# A minibinder for the bacterial acetolactate synthase small subunit

Target, the small regulatory subunit of acetolactate synthase: MSNFNSYYNTETIRQVISVVVLNEHNVLSRIVGLFSARGYNIDSLTVAPMAESQYSRMTIVTTGDKRVIDQIVKQLNKLIPVLKVNEHKDVIEKDTVLMKFSIENDLSDIDVIARAYHGSIQNVTNEAIIVSATDSSDRIMNFIKVMEKFNPLEVVRSGIVAMER

Starting binder, 80 residues: SRYRDRVLRALAEVLNELIQKFNEQVSMRFDEEGDKLSISVYLEGADKVRAYVEDDRLIVRAYRGDEVDEIVVDLDDDDN

Computed backbone of the complex, before any changes:
């Protein structure tokens, strides 16, 4: 084994990939299969229909060997339902979280923290407080960690979307 | 791992069915921490989505008002 060569020529990166794909009933399985066949992680996969079209935009966040990711991208480009693949270098990422808390929590404490993370209280009932925040993936992770002290009843994340600057 | 790959492929099938049925944004997250595999599924417009593995099947239920939509996908068998 050549550990020095691996360290010199290999980089592990976090890569955001967007894919424009025709809506077909097998397309997501085929795309995921390319990553799975190489033992690669998909940290996040978001798919949304493109307005007034038969295409969807998929945002894939993966961590792994750059050279293998490049091979996966080449294979993605060869799939007939795939119209376009972009390996993003400089992105704006957004992820939205919704968190539900018991009404027994202090509304002021929740509000202050939510606003620090570009979020806000979305709904208050006699049973619950719902908060949302939209920010980069890392900041949303930190937001969730800070809010854990309020014992959230539910946490929902919309998934990561990204656009090249 | 083979179990992780089986779950991942099943999740992809579920997401594909959700897009076909609802034509809304969907997403998934995968997190491995030690022996624990955490999965989550999101569907735009749903009140909540539950996703879990039971008896080698991935079960996903989407709750939208009074409607519950259930999708069940068998995990691939890698023992053959």
């Amino acid at each position: 084994m050549s550990n020095f060569n691996s360290y010199y020529n290999t980089e592990t990166i976090r890569q955001v990939i967007s894919v424009v794909v025709l809506n077909e009933h097998n397309v997501l399985s085929r795309i995921v299969g390319l990553f799975s066949a190489r033992g690669y992680n998909i940290d996040s996969l978001t798919v949304a229909p493109m307005a007034e079209s038969q295409y969807s935009r998929m945002t894939i966040v993966t961590t792994g060997d750059k050279r293998v990711i490049d091979q996966i991208v080449k294979q993605l480009n060869k799939l007939i339902p795939v119209l376009k693949v972009n390996e993003h270098k400089d992105v704006i990422e957004k992820d939205t979280v919704l968190m539900k808390f018991s009404i027994e929590n202090d509304l002021s404490d929740i509000d202050v923290i939510a606003r620090a993370y570009h979020g806000s209280i979305q709904n208050v009932t006699n049973e619950a407080i719902i908060v949302s925040a939209t920010d980069s993936s890392d900041r949303i992770m930190n937001f969730i960690k800070v809010m854990e002290k309020f014992n959230p009843l539910e946490v929902v994340r919309s998934g990561i979307v990204a656009m090249e600057r | 791992s083979r179990y992780r790959d089986r779950v991942l492929r099943a999740l992809a099938e579920v997401l594909n069915e959700l897009i076909q049925k609802f034509n809304e944004q969907v997403s998934m997250r995968f997190d491995e921490e030690g022996d624990k595999l955490s999965i989550s599924v999101y569907l735009e417009g749903a009140d909540k989505v539950r996703a879990y593995v039971e008896d080698d099947r991935l079960i996903v239920r989407a709750y939208r008002g009074d409607e519950v939509d259930e999708i069940v996908v068998d995990l691939d068998d890698d023992d053959n």

The binder's first strand pairs with the target's Asp43–Val47 strand through backbone hydrogen bonds. On one side, the binder's first helix covers target Leu28 and Val32. On the other, binder side chains reach target Val156, Arg157 and Ser158. All structures and outcomes here are computed predictions, and none has been measured. Mutations always refer to the binder.

## The helix and adjoining loop

Leu8→Val + Arg9→Pro is predicted to weaken binding relative to the starting design. Binder Leu8 rests against target Val32, which the shorter valine only grazes, while position 9 makes little contact either way. Binder Arg4 gains a hydrogen bond to the target's Ile42 backbone. Lost packing or proline's disruption of the helix could be responsible.

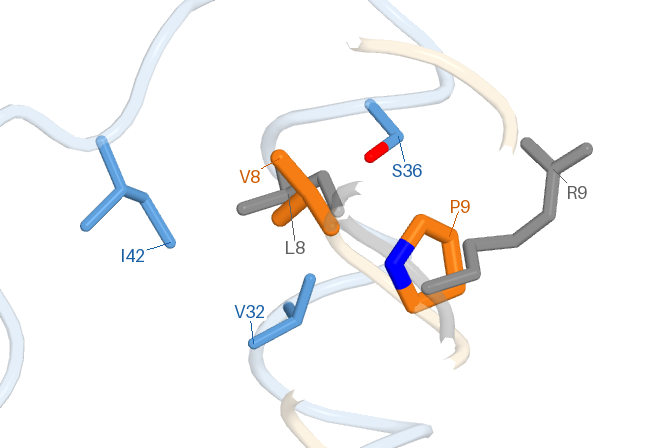
Leu8→Val + Arg9→Pro near target Val32, Ser36 and Ile42, with old side chains gray, new ones orange and target residues blue. Only one of the repeated predictions is pictured each time, with dashes for its possible hydrogen bonds; the text goes by what most predictions agree on, which may be fewer bonds.

Leu15→Phe + Ile19→Phe underperforms the starting design in silico. Binder Phe15 reaches target Leu28 and Leu45–Val47, where leucine hardly made contact, and binder Phe19 extends beyond target Val47 to Leu28, Ala48, Pro49 and Ser56. However, binder Ala12 and Asn16 both lose their packing against target Leu28, suggesting that the rings shift the helix.

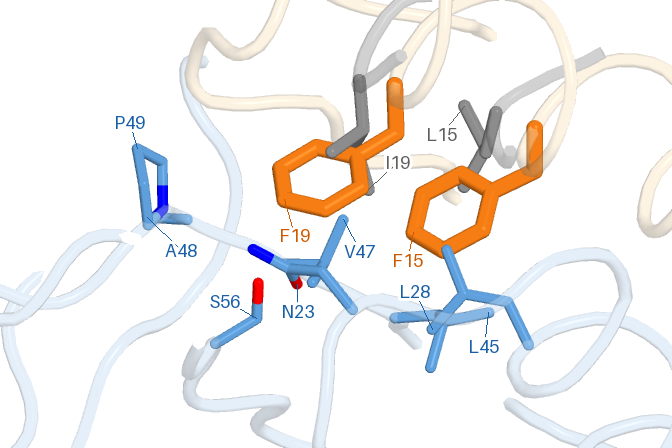
Leu15→Phe + Ile19→Phe beside target Leu28, Leu45, Val47 and Pro49.

With Ile19→Phe + Glu24→Phe, predicted binding is sharply reduced. In the starting design, binder Ile19 lies against target Val47, and binder Glu24, in the loop, only brushes target Val47 and Pro49. The variant cannot be placed reliably on the target, so no new contacts explain the loss.

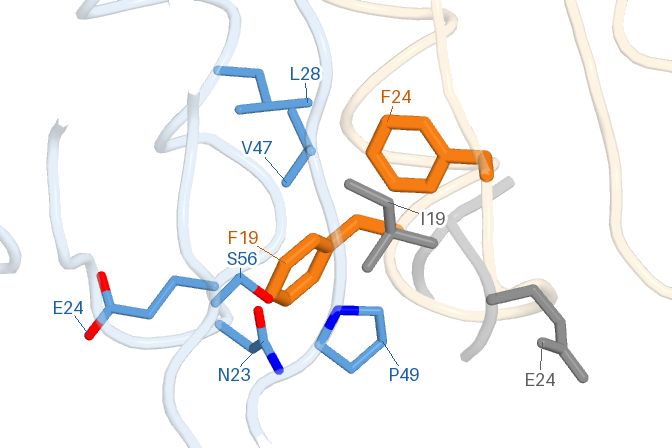
Ile19→Phe + Glu24→Phe overlaid on the earlier design's pose, near target Leu28, Val47 and Pro49.

## The face toward target Arg157 and Ser158

Arg29→Met is predicted to strengthen binding and gives the best design so far. Binder Arg29, on the first strand, forms a salt bridge with target Asp95 but also lies against the positively charged target Arg157. Methionine gives up the salt bridge, keeps the Arg157 packing and adds target Gly159. Relief of charge repulsion plausibly outweighs the lost ion pair. Elsewhere, binder Asn16 gains a hydrogen bond to the target's Leu28 backbone, and binder Met28 and Phe30 settle against target Ile42 and Asn41, respectively.

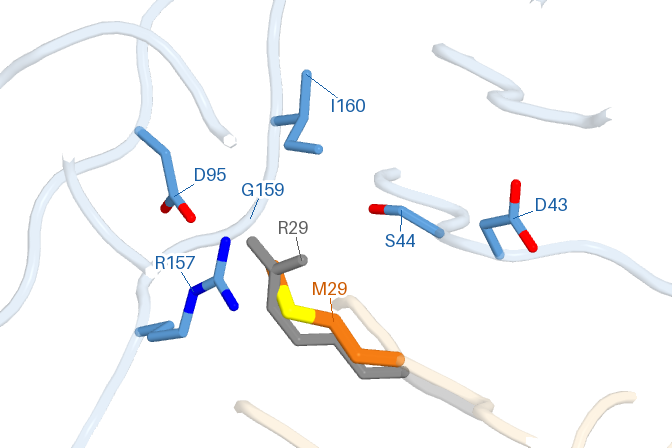
Arg29→Met among target Asp95, Arg157 and Gly159.

Gln25→Met, added to the Met29 design, is predicted to destabilize the complex greatly. Both side chains sit against target Thr46 and Ala48, but methionine merely touches target Ser158, whose backbone glutamine hydrogen-bonds. This loop position appears to need the polar bond as well as the shape.

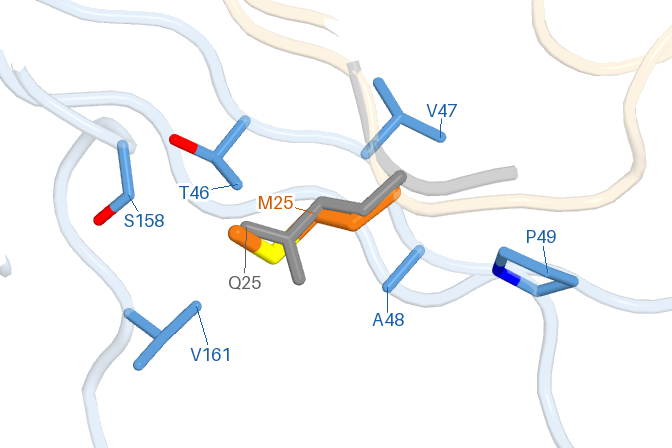
Gln25→Met next to target Thr46, Ala48 and Ser158.

Met29→Leu reduces predicted binding, so methionine stays. Leucine still meets target Arg157 but trades target Gly159 for Ser44. The binder's helix gains hydrogen bonds, while binder Leu15 and Met28 lose packing against target Leu45 and Ile42, respectively. A flexible, unbranched side chain may fit this surface better.

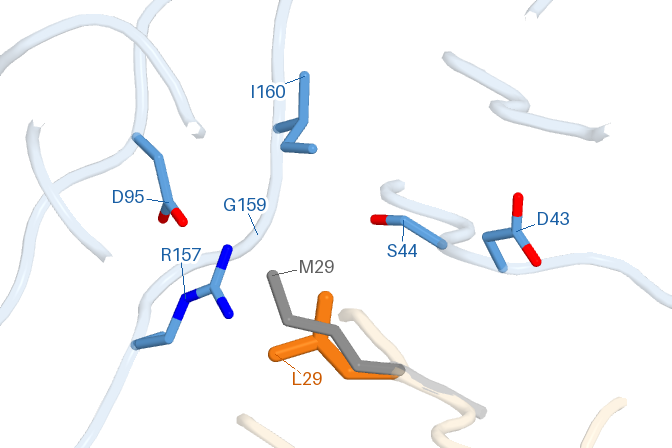
Met29→Leu with target Ser44, Arg157 and Gly159.

## The helix contacts and the binder's sheet

Asn16→Asp outperforms the Met29 design in silico and is carried forward. Both residues lie against target Asn26 and Leu28. Asparagine hydrogen-bonds to the target's Leu28 backbone, whereas aspartate bonds to the backbones of target Val27, Leu28 and Ser29 and to the Ser29 side chain. These residues begin a target helix, where free backbone NH groups and the helix dipole probably favor a carboxylate. Binder Ala12 also gains packing against target Ser29, and binder Leu15 and Ile19 against target Leu28, although helix contacts with target Ile42 and Leu45 lapse.

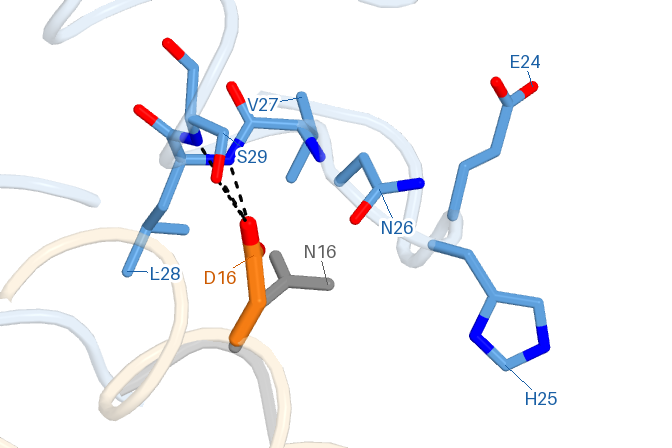
Asn16→Asp facing target Asn26, Val27, Leu28 and Ser29.

Arg4→Gln + Tyr42→Trp is predicted to weaken binding severely compared with the best design so far. Binder Arg4 hydrogen-bonds to the target's Gly39 backbone and leans on target Asn41, but the shorter glutamine makes no lasting contact. On the binder's second strand, tryptophan covers target Val156–Ser158 just as tyrosine does. Binder Val26 and Met28 also lose some packing. Releasing the start of the helix may contribute, though this pair cannot separate the two mutations.

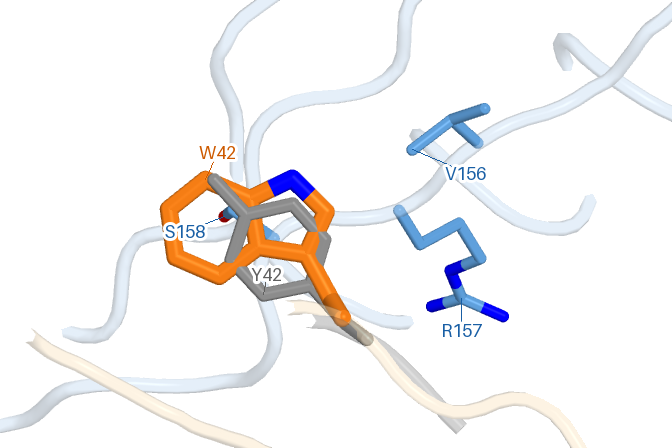
Tyr42→Trp against target Val156, Arg157 and Ser158.

Predicted binding is reduced by Asp16→Ala. Alanine still touches target Leu28 but loses target Asn26 and all of aspartate's hydrogen bonds. This supports the inference that position 16 contributes by capping the target helix.

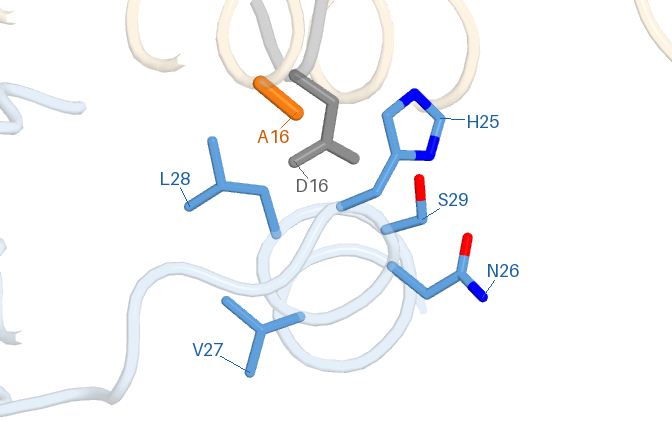
Asp16→Ala beside target Asn26, Val27, Leu28 and Ser29.

Ser27→Phe underperforms in silico by a wide margin. Binder Ser27 tucks against target Thr46 and hydrogen-bonds to the target's Ser158 backbone. With phenylalanine, no dependable binding arrangement emerges. The ring cannot make serine's side-chain bond and is probably too large for the space.

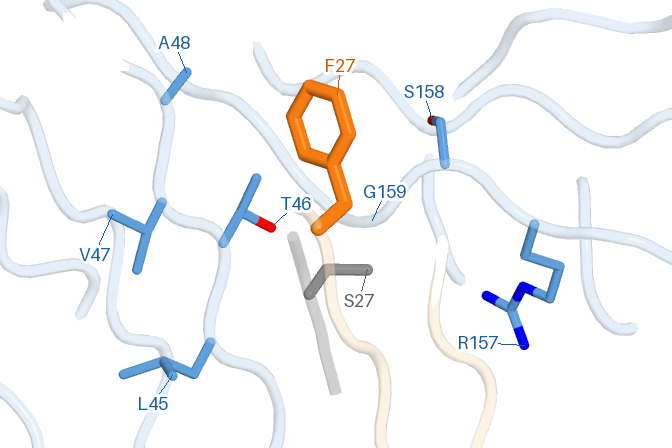
Ser27→Phe near target Thr46, Arg157 and Ser158.

Ala12→Pro is predicted to destabilize the complex markedly. Proline keeps alanine's contacts with target Ser29 and Val32 and adds target Leu28. Despite some gains elsewhere, binder Asp16 loses its bond to the target's Leu28 backbone, and binder Asp5 and Leu8 come away from target Ser36 and Val32, respectively. Lacking a backbone NH, proline likely distorts the helix that positions them.

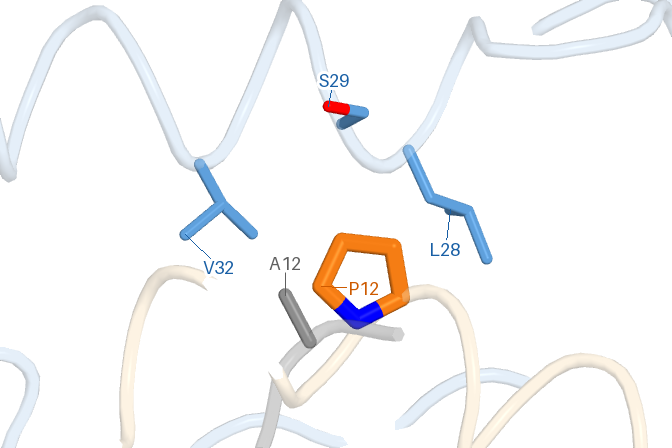
Ala12→Pro opposite target Leu28, Ser29 and Val32.

Tyr42→Trp on its own is predicted to weaken binding. The ring still covers target Val156–Ser158, but binder Gln25 loses its hydrogen bond to the target's Ser158 backbone, perhaps displaced by the larger indole. The loss is smaller than with Arg4→Gln + Tyr42→Trp, implying that removing the arginine adds a cost in that pair.

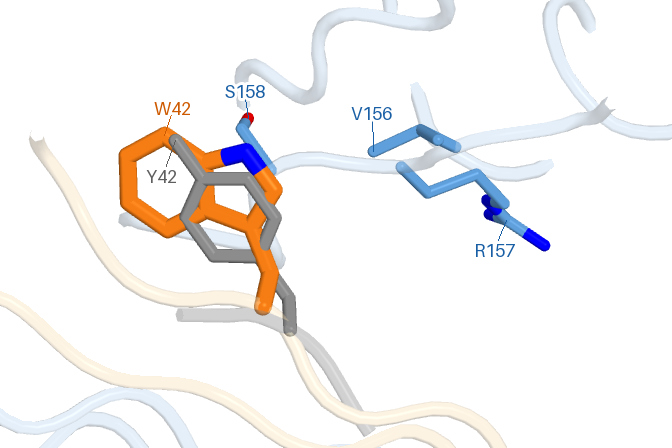
Tyr42→Trp alongside target Val156, Arg157 and Ser158.

## The paired strands and the helix beside them

For Ile19→Met + Phe30→Glu, predicted binding is greatly reduced. Binder Met19 keeps target Val47 but leaves target Leu28 for Ala48 and Pro49. Binder Glu30 keeps the backbone pairing with target Asp43, while the position's other contacts move from target Asn41 to Ile42. Binder Arg4 also shifts from target Gly39 and Asn41 to Tyr40. A negative charge near target Asp43 may be unfavorable, but neither mutation is tested alone.

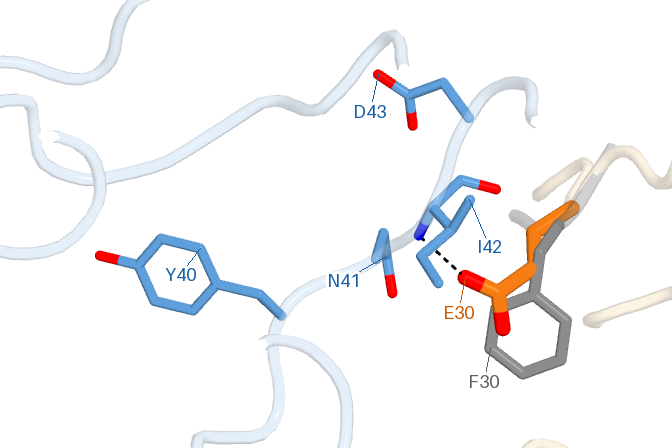
Phe30→Glu by target Tyr40, Asn41, Ile42 and Asp43.

Met28→Ile underperforms the best design so far in silico. Isoleucine preserves the backbone bond and packing with target Leu45 but no longer reaches target Ile42. Nearby contacts rearrange: binder Arg4 and Leu8 engage target Ile42, and binder Phe30 loses its bond to target Asn41. Methionine's longer reach seems useful here.

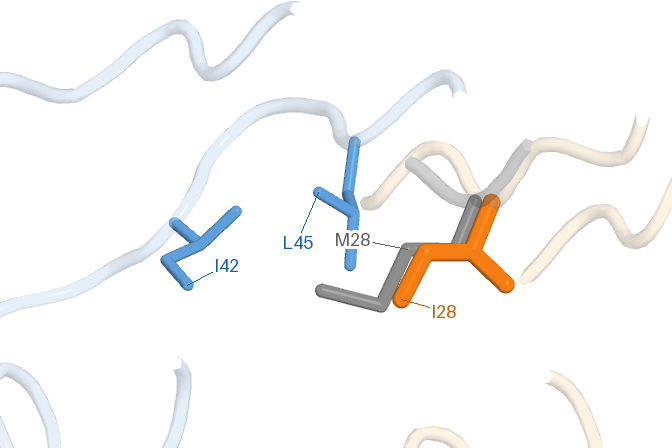
Met28→Ile with target Ile42 and Leu45.

Ile19→Leu + Phe30→Ile improves predicted binding, and both mutations are kept. Binder Leu19 holds target Val47 and exchanges target Leu28 for Pro49. Binder Ile30 retains the backbone pairing with target Asp43 but drops the contacts with target Asn41. Binder Leu8, Arg9 and Met29 gain packing, while binder Asp5, Ala12 and Val26 lose some. These trades do not clearly explain the gain, and neither mutation can be credited alone.

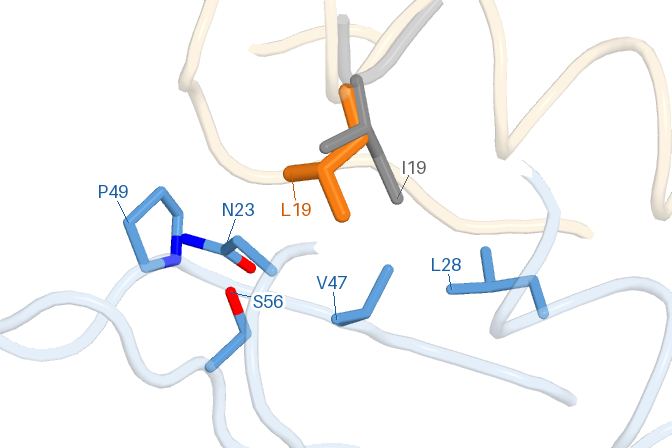
Ile19→Leu near target Leu28, Val47 and Pro49.

## The whole interface

The best design overall carries Asn16→Asp + Ile19→Leu + Arg29→Met + Phe30→Ile. It is predicted to bind far better than the starting design, with a confidently modelled interface.

Final binder: SRYRDRVLRALAEVLDELLQKFNEQVSMMIDEEGDKLSISVYLEGADKVRAYVEDDRLIVRAYRGDEVDEIVVDLDDDDN

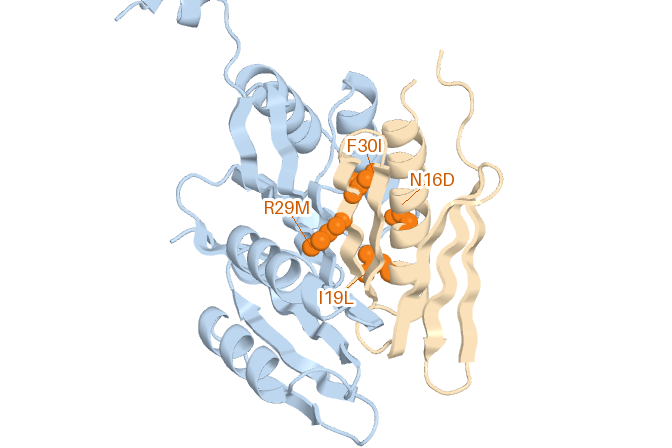
The final complex, with the target pale blue, the binder pale orange and side chains that differ from the start as orange spheres.

The predictions favor a binder that pairs a strand with target Asp43–Val47 and secures both flanks. On the binder's helix, they favor aspartate at 16 to cap the target helix at Val27–Ser29, and arginine at 4 to reach target Gly39 and Asn41. Leucines at binder positions 8, 15 and 19, with alanine at 12, cover the hydrophobic surface around target Leu28, Val32 and Val47.

On the binder's loop and sheet, the predictions favor glutamine at 25 and a small serine at 27, both hydrogen-bonded to the target's Ser158 backbone. Methionine suits binder position 28, where it reaches target Ile42, and position 29, where it lies uncharged against target Arg157. Tyrosine is preferred to tryptophan at binder position 42. Isoleucine at 30 is supported only together with leucine at 19.

The predictions argue against proline in the binder's helix, positive charge beside target Arg157, bulk at binder position 27 and nonpolar replacements for the hydrogen-bonding side chains. Phenylalanine at binder positions 15, 19 or 24 and glutamate at 30 also look unfavorable, though only paired mutations test them.